The starting design is a 65-residue minibinder that lays its first strand alongside a strand of its target, an anti-sigma factor antagonist from Oceanospirillales.

Target sequence: MALELYLEEYHELAVITLEGALLASNADYLQNAVTLLLEDGYSRIVIDCEDLISMNSDGLAVLSDLVRELSSRESEGRLVLCNVSTRIRGLIHLSGLDQFLETVSGKNHAIDRVMH

Starting binder: PSLSKEERKAIKKKAIAIAEAQGGNPDNIKMMINKKEKIASVFLREPDPDAPGGYKETQIDIPLN

The two are predicted to dock like this:
Amino acid sequence: MALELYLEEYHELAVITLEGALLASNADYLQNAVTLLLEDGYSRIVIDCEDLISMNSDGLAVLSDLVRELSSRESEGRLVLCNVSTRIRGLIHLSGLDQFLETVSGKNHAIDRVMH
Amino acid sequence: PSLSKEERKAIKKKAIAIAEAQGGNPDNIKMMINKKEKIASVFLREPDPDAPGGYKETQIDIPLN
Repeated sequence: MALELYLEEYHELAVITLEGALLASNADYLQNAVTLLLEDGYSRIVIDCEDLISMNSDGLAVLSDLVRELSSRESEGRLVLCNVSTRIRGLIHLSGLDQFLETVSGKNHAIDRVMH
Repeated sequence: PSLSKEERKAIKKKAIAIAEAQGGNPDNIKMMINKKEKIASVFLREPDPDAPGGYKETQIDIPLN
């Protein structure tokens, strides 16, 4: 199993959980999930990366596109990642995406951050 | 508020078993949890060189109880 994506919808936010590897061959799963959430009226999204083992440049491009899409919406979109491994945080930093993509240490912290 | 990891794993195992009984061998999974309707909609993708885009996708709905 290359990627497992779990989407949970709550009243004021949605949580996406990623397990495995985020690659070009499965990155559309993440884009489609966020698009569906935005169409349903969600603007607060947490991505839990605890079991996300790897991500390549295609995965980084998807995250960049998601940040841009959320910023372009009429509602103020918020996207927060949590439980990001040191290796993946390094990739985000080297690409410069950390200037636009908020990461926090835990899921409860991410939920609080998107709600306030 | 989230489903536990064990609950997600149990739903995944059910959906994969159904797909395998139908001859499938999925390599990617997307699960959408709708707690209001108490349904997990599991989308299973597998390679299919004859399909548009190179994959076919099957949807299996698992009740949340």

Binder I29, M31 and I33 make backbone hydrogen bonds with target L3, L5 and L7. On the binder's first helix, K5, R8 and K12 form salt bridges with target D51, E19 and E4 respectively, while binder R45 meets target D28 and Y29. All structures and outcomes here are predicted by computation, not measured. Each round mutates the current lead, initially this design.

## Round 1: positions 27 and 33

With D to H at position 27 and I to V at position 33, the design ranks worse. Both positions keep their backbone bonds, to target A2 and L7, and valine still touches target E8, so the contacts leave the drop unexplained.

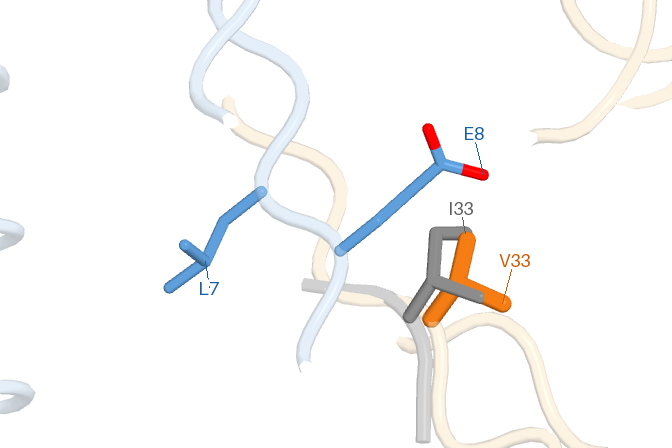
I to V at position 33 beside target L7 and E8, with the old side chain gray, the new orange and the target blue. Dashes in these pictures mark polar contacts in a single prediction; the text counts only contacts that most of the models share.

## Round 2: positions 29 and 30

I to M at position 29 and K to V at position 30 have a positive predicted effect, and this becomes the current lead. Position 29 keeps target M1 but loses its backbone bonds. Position 30 trades target L5 for L3, still touching Y29; valine, which favors strands, plausibly suits this hydrophobic patch. The binder shifts, its M31 now pairing with target L3 and L5 instead of L5 and L7.

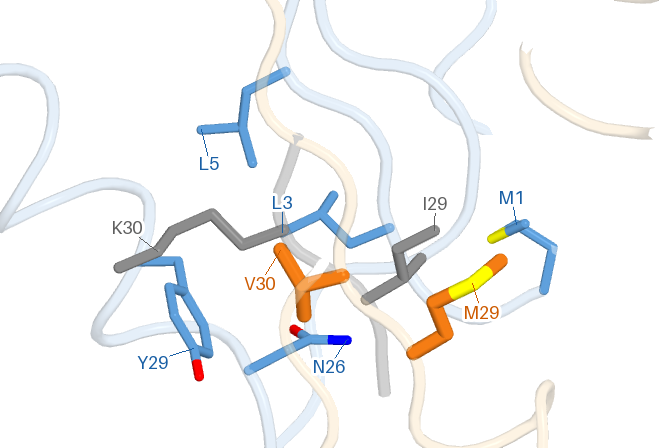
Mutations to M29 and V30 near target L3 and Y29, with the old binder overlaid on the new pose.

## Round 3: positions 31 and 43

M to W at position 31 with F to L at position 43 scores far below the current lead. Methionine lay against target E4 and Y6, and phenylalanine against target Y29. The variant cannot be placed reliably, leaving no new contacts to interpret.

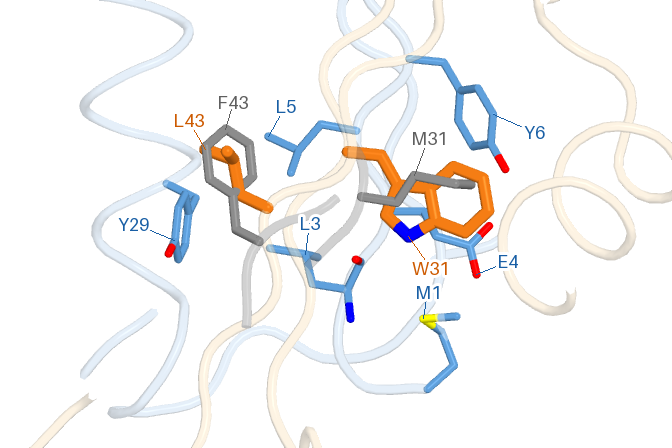
Mutations to W31 and L43, overlaid on the earlier pose near target E4, Y6 and Y29.

## Round 4: positions 27 and 29

Combining D to E at position 27 and M to F at position 29 ranks worse. Position 27 stays peripheral, while position 29 switches from target M1 to E4. Binder L3 also leaves target Y6, a possible cost.

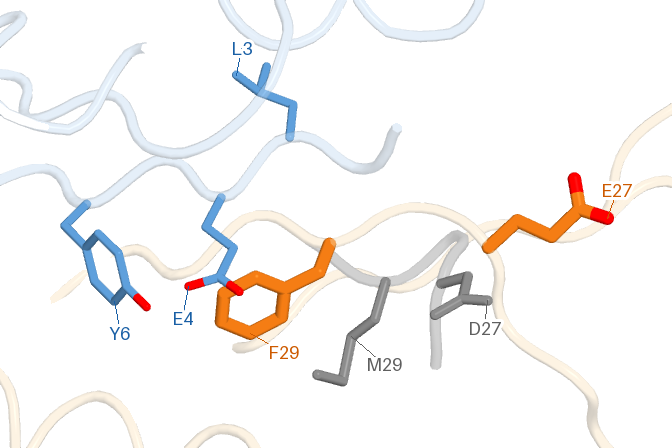
Mutations to E27 and F29 near target L3, E4 and Y6, with the old binder overlaid on the new pose.

## Round 5: positions 8 and 43

R to S at position 8 and F to W at position 43 leave the ranking about level, and neither is kept. Serine gives up the salt bridge to target D51 but hydrogen-bonds to target Y6. Tryptophan preserves the aromatic contact with target Y29.

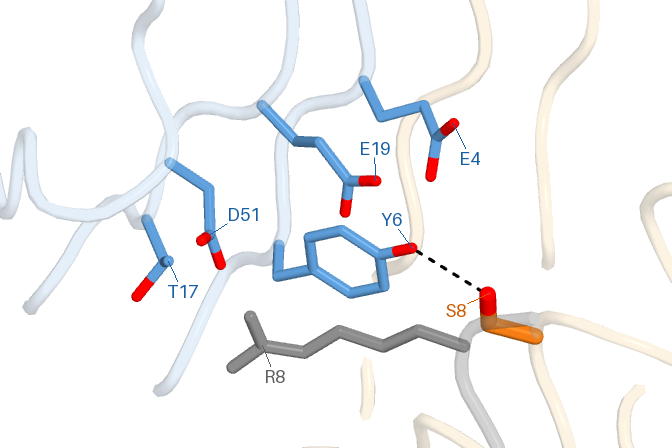
R to S at position 8, near target Y6 and D51.

## Round 6: positions 9 and 12

With K to R at both positions 9 and 12, the design ranks far better and becomes the current lead. Binder R9 only grazes target E19. Binder R12 keeps lysine's salt bridges to target E4 and E19, and binder R8 moves its bridge from target D51 to E4. Arginine's broad charged group may suit this acidic pair, though neither mutation is tested alone.

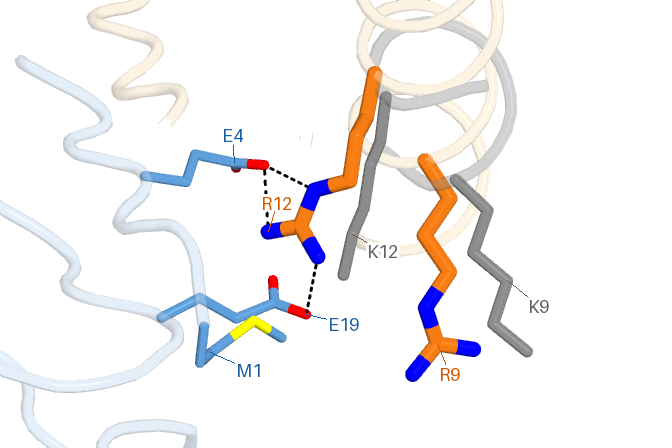
K to R at positions 9 and 12, near target E4 and E19.

## Round 7: positions 32 and 43

The predicted effect of M to Q at position 32 and F to Y at position 43 is strongly negative. Glutamine retains target L7 and hydrogen-bonds to E9 but loses A33. Position 43 leaves target Y29 and the binder shifts, suggesting that the polar bond cannot replace the lost packing.

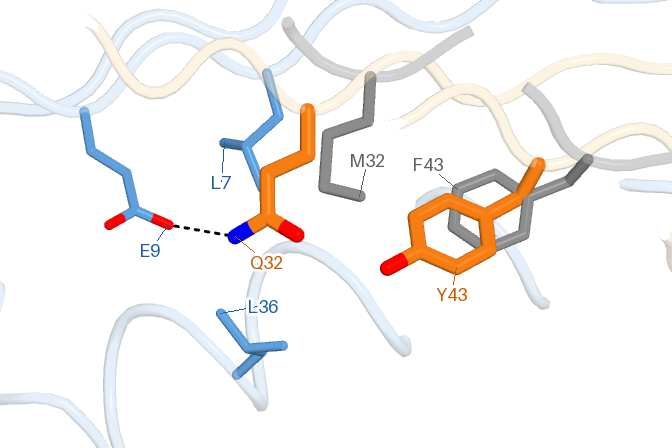
Mutations to Q32 and Y43 with target L7, E9 and L36, the old binder overlaid on the new pose.

## Round 8: positions 3 and 9

L to T at position 3 plus R to K at position 9 scores below the current lead. Leucine's packing and backbone bond with target Y6 disappear, as do binder S2's hydrogen bonds. Position 9 had little contact to lose, so the rearranged N-terminus may be responsible.

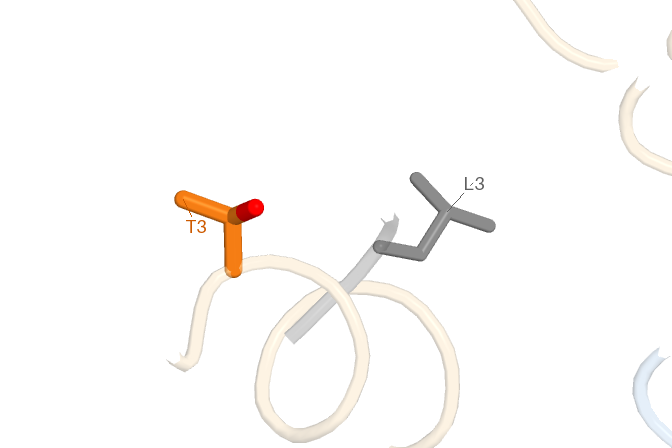
L to T at position 3, with the old binder overlaid on the new pose and no target residue nearby.

## Round 9: positions 26 and 29

After P to W at position 26 and M to K at position 29, the design ranks far worse. Neither original residue makes much contact, and the variant has no dependable pose, so the cause is unclear.

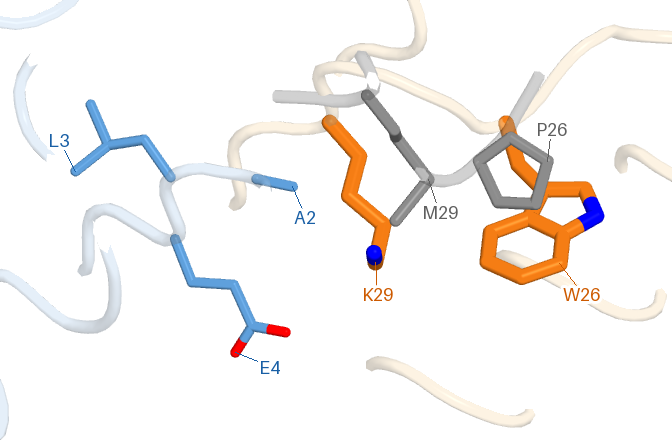
Mutations to W26 and K29, with target A2, L3 and E4.

## Round 10: positions 29 and 35

M to F at position 29 and K to Y at position 35 have a large negative predicted effect. Phenylalanine reaches target A2, and tyrosine adds packing against target L7. However, binder S2 loses target Y10 and binder L3 loses target Y6, which may outweigh those gains.

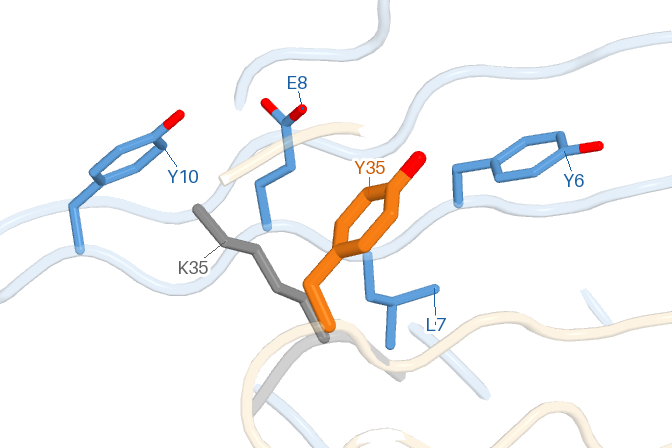
K to Y at position 35, beside target Y6, L7 and E8.

## Round 11: positions 35 and 43

K to F at position 35 with F to M at position 43 ranks far worse. Methionine still touches target Y29. Again a ring at 35 adds contact with target L7 while binder S2 and L3 lose hydrogen bonds, perhaps through competition for the same surface.

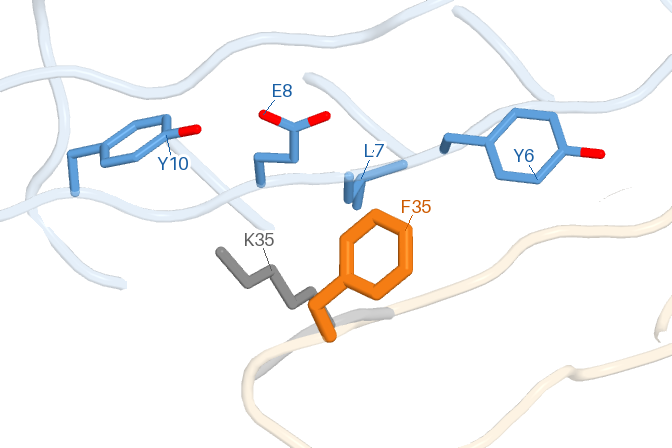
K to F at position 35, beside target Y6, L7 and E8.

## Round 12: positions 9 and 33

The predicted effect of R to N at position 9 and I to M at position 33 is roughly neutral, so the current lead stands. Methionine keeps the backbone pairing and adds target E4. Asparagine, like arginine, merely brushes target E19, hinting that position 9 matters little.

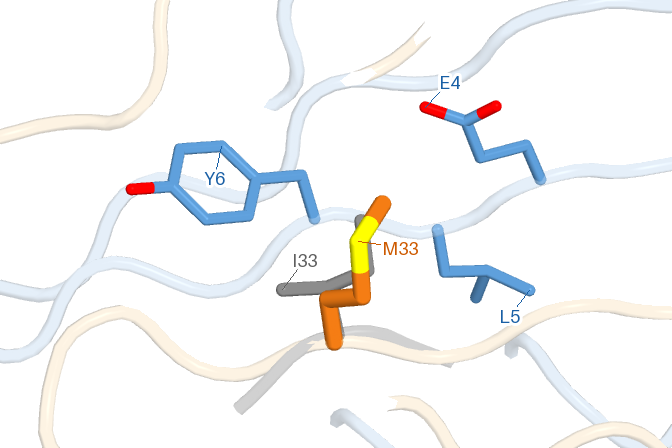
I to M at position 33, beside target E4, L5 and Y6.

## Round 13: positions 43 and 45

With F to I at position 43 and R to Y at position 45, the variant scores far below the current lead. Isoleucine still meets target Y29. Tyrosine engages only target S25, giving up arginine's salt bridge to D28 and hydrogen bond to Y29, a likely cost.

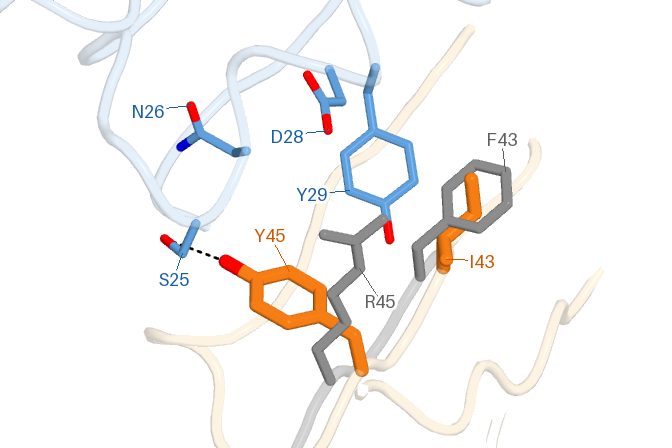
Mutations to I43 and Y45, near target S25, D28 and Y29.

## Round 14: positions 5 and 29

K to Q at position 5 plus M to L at position 29 ranks far worse. Leucine gains backbone bonds to target A2 and L3, but neutral glutamine cannot keep the salt bridge to target D51, which may matter more.

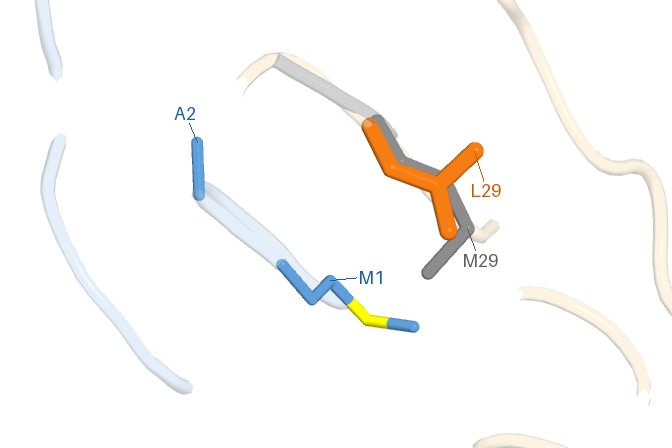
M to L at position 29, beside target M1 and A2.

## Round 15: positions 2 and 5

For S to V at position 2 and K to L at position 5, the predicted effect is strongly negative. Valine rests against target Y6 and E8 but lacks serine's hydroxyl for bonding to E8 and Y10. Leucine loses target D51. Both losses suggest a preference for polar partners.

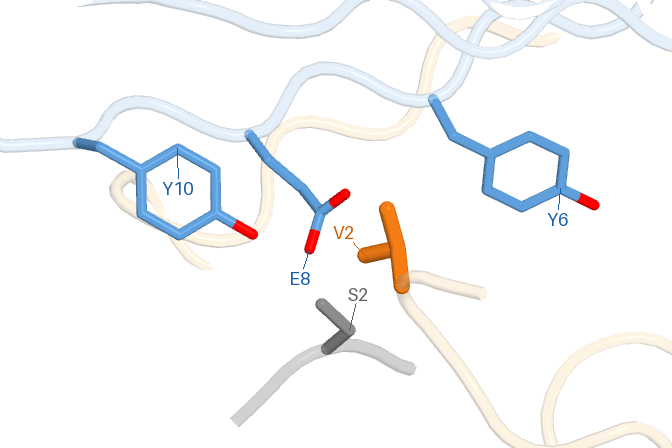
S to V at position 2, near target Y6, E8 and Y10.

## Round 16: positions 12 and 43

R to F at position 12 with F to Y at position 43 scores far below the current lead. This time tyrosine keeps target Y29. Phenylalanine lies against target E4 and Y6 but forfeits the salt bridges to E4 and E19, probably a poor exchange.

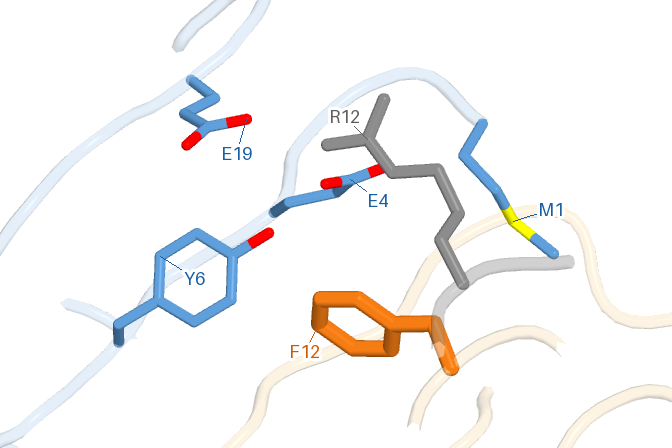
R to F at position 12, near target E4, Y6 and E19.

## Round 17: positions 3 and 35

The design ranks far worse with L to K at position 3 and K to I at position 35. Position 3 lets go of target Y6, and position 35 keeps Y6 but loses target E8. Binder S2's bonds also vanish, again suggesting a disturbed N-terminus.

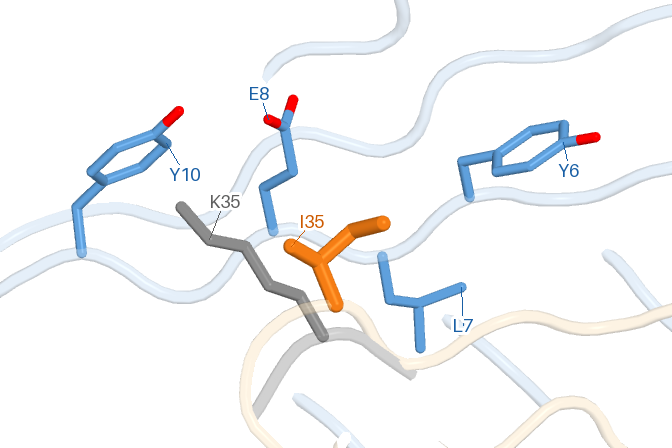
K to I at position 35, beside target Y6, L7 and E8.

## Round 18: positions 30 and 34

V to M at position 30 and N to R at position 34 have a strongly negative predicted effect. Methionine keeps valine's partners, and arginine adds salt bridges to target E9 and D40. These apparently fail to offset the hydrogen bonds lost at binder S2 and L3.

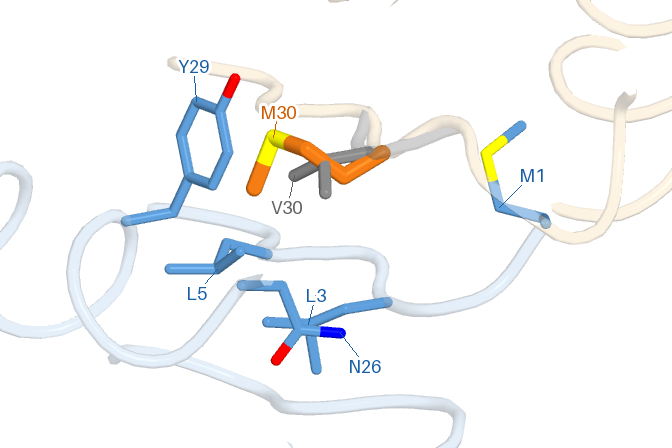
V to M at position 30, near target L3 and Y29.

## Round 19: positions 8 and 36

R to W at position 8 with K to N at position 36 ranks far worse. Their respective salt bridges to target E4 and E9 give way to hydrogen bonds. Serine was tolerated at 8 in an earlier lead, so tryptophan's bulk or the charge lost at 36 may be the cause.

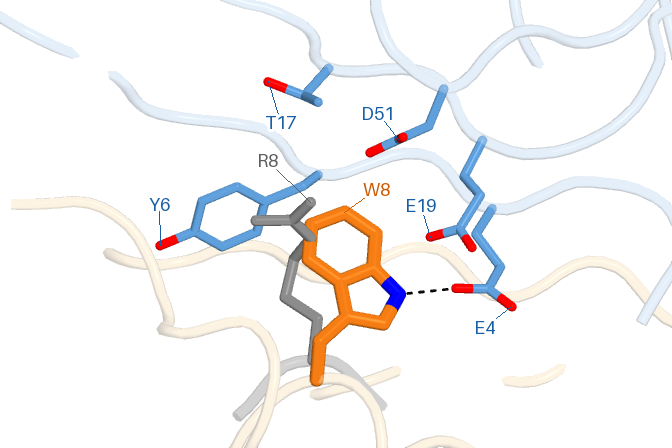
R to W at position 8, near target E4, Y6 and E19.

## What the predictions favor

The best design comes from round 6. It carries R9, R12, M29 and V30, and ranks far better than the start.

Final binder: PSLSKEERRAIRKKAIAIAEAQGGNPDNMVMMINKKEKIASVFLREPDPDAPGGYKETQIDIPLN

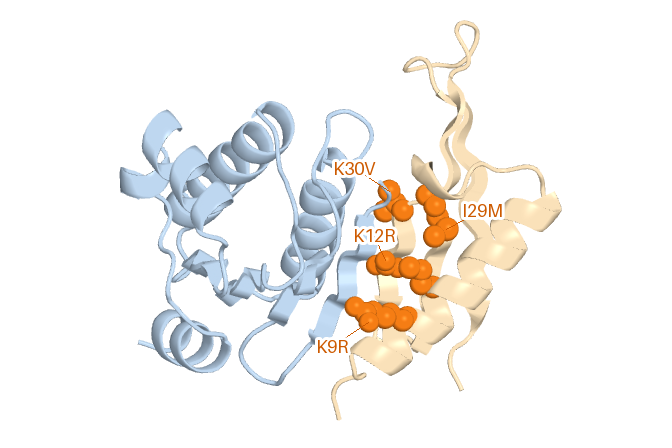
The final complex, with the target pale blue, the binder pale orange and the mutated side chains as orange spheres.

The predictions favor a binder whose positions 31, 33 and 35 pair with the backbone of target L3, L5 and L7. Hydrophobic side chains at binder 30 and 32 cover target L3, Y29, L7 and A33, while phenylalanine at 43, or possibly tryptophan, meets target Y29.

Around this strand, they favor positive charges facing the target's acids: binder K5 for D51, R12 for E4 and E19, K36 for E9, and R45 for D28. At the binder's N-terminus, serine at 2 bonds to target E8 and Y10, and leucine at 3 covers target Y6.

Because mutations come in pairs, these individual preferences remain inferences. Overall, the predictions argue against trading those salt bridges for neutral side chains, replacing binder K35 with a hydrophobic residue, or gaining local contacts at the expense of the binder's N-terminal hydrogen bonds.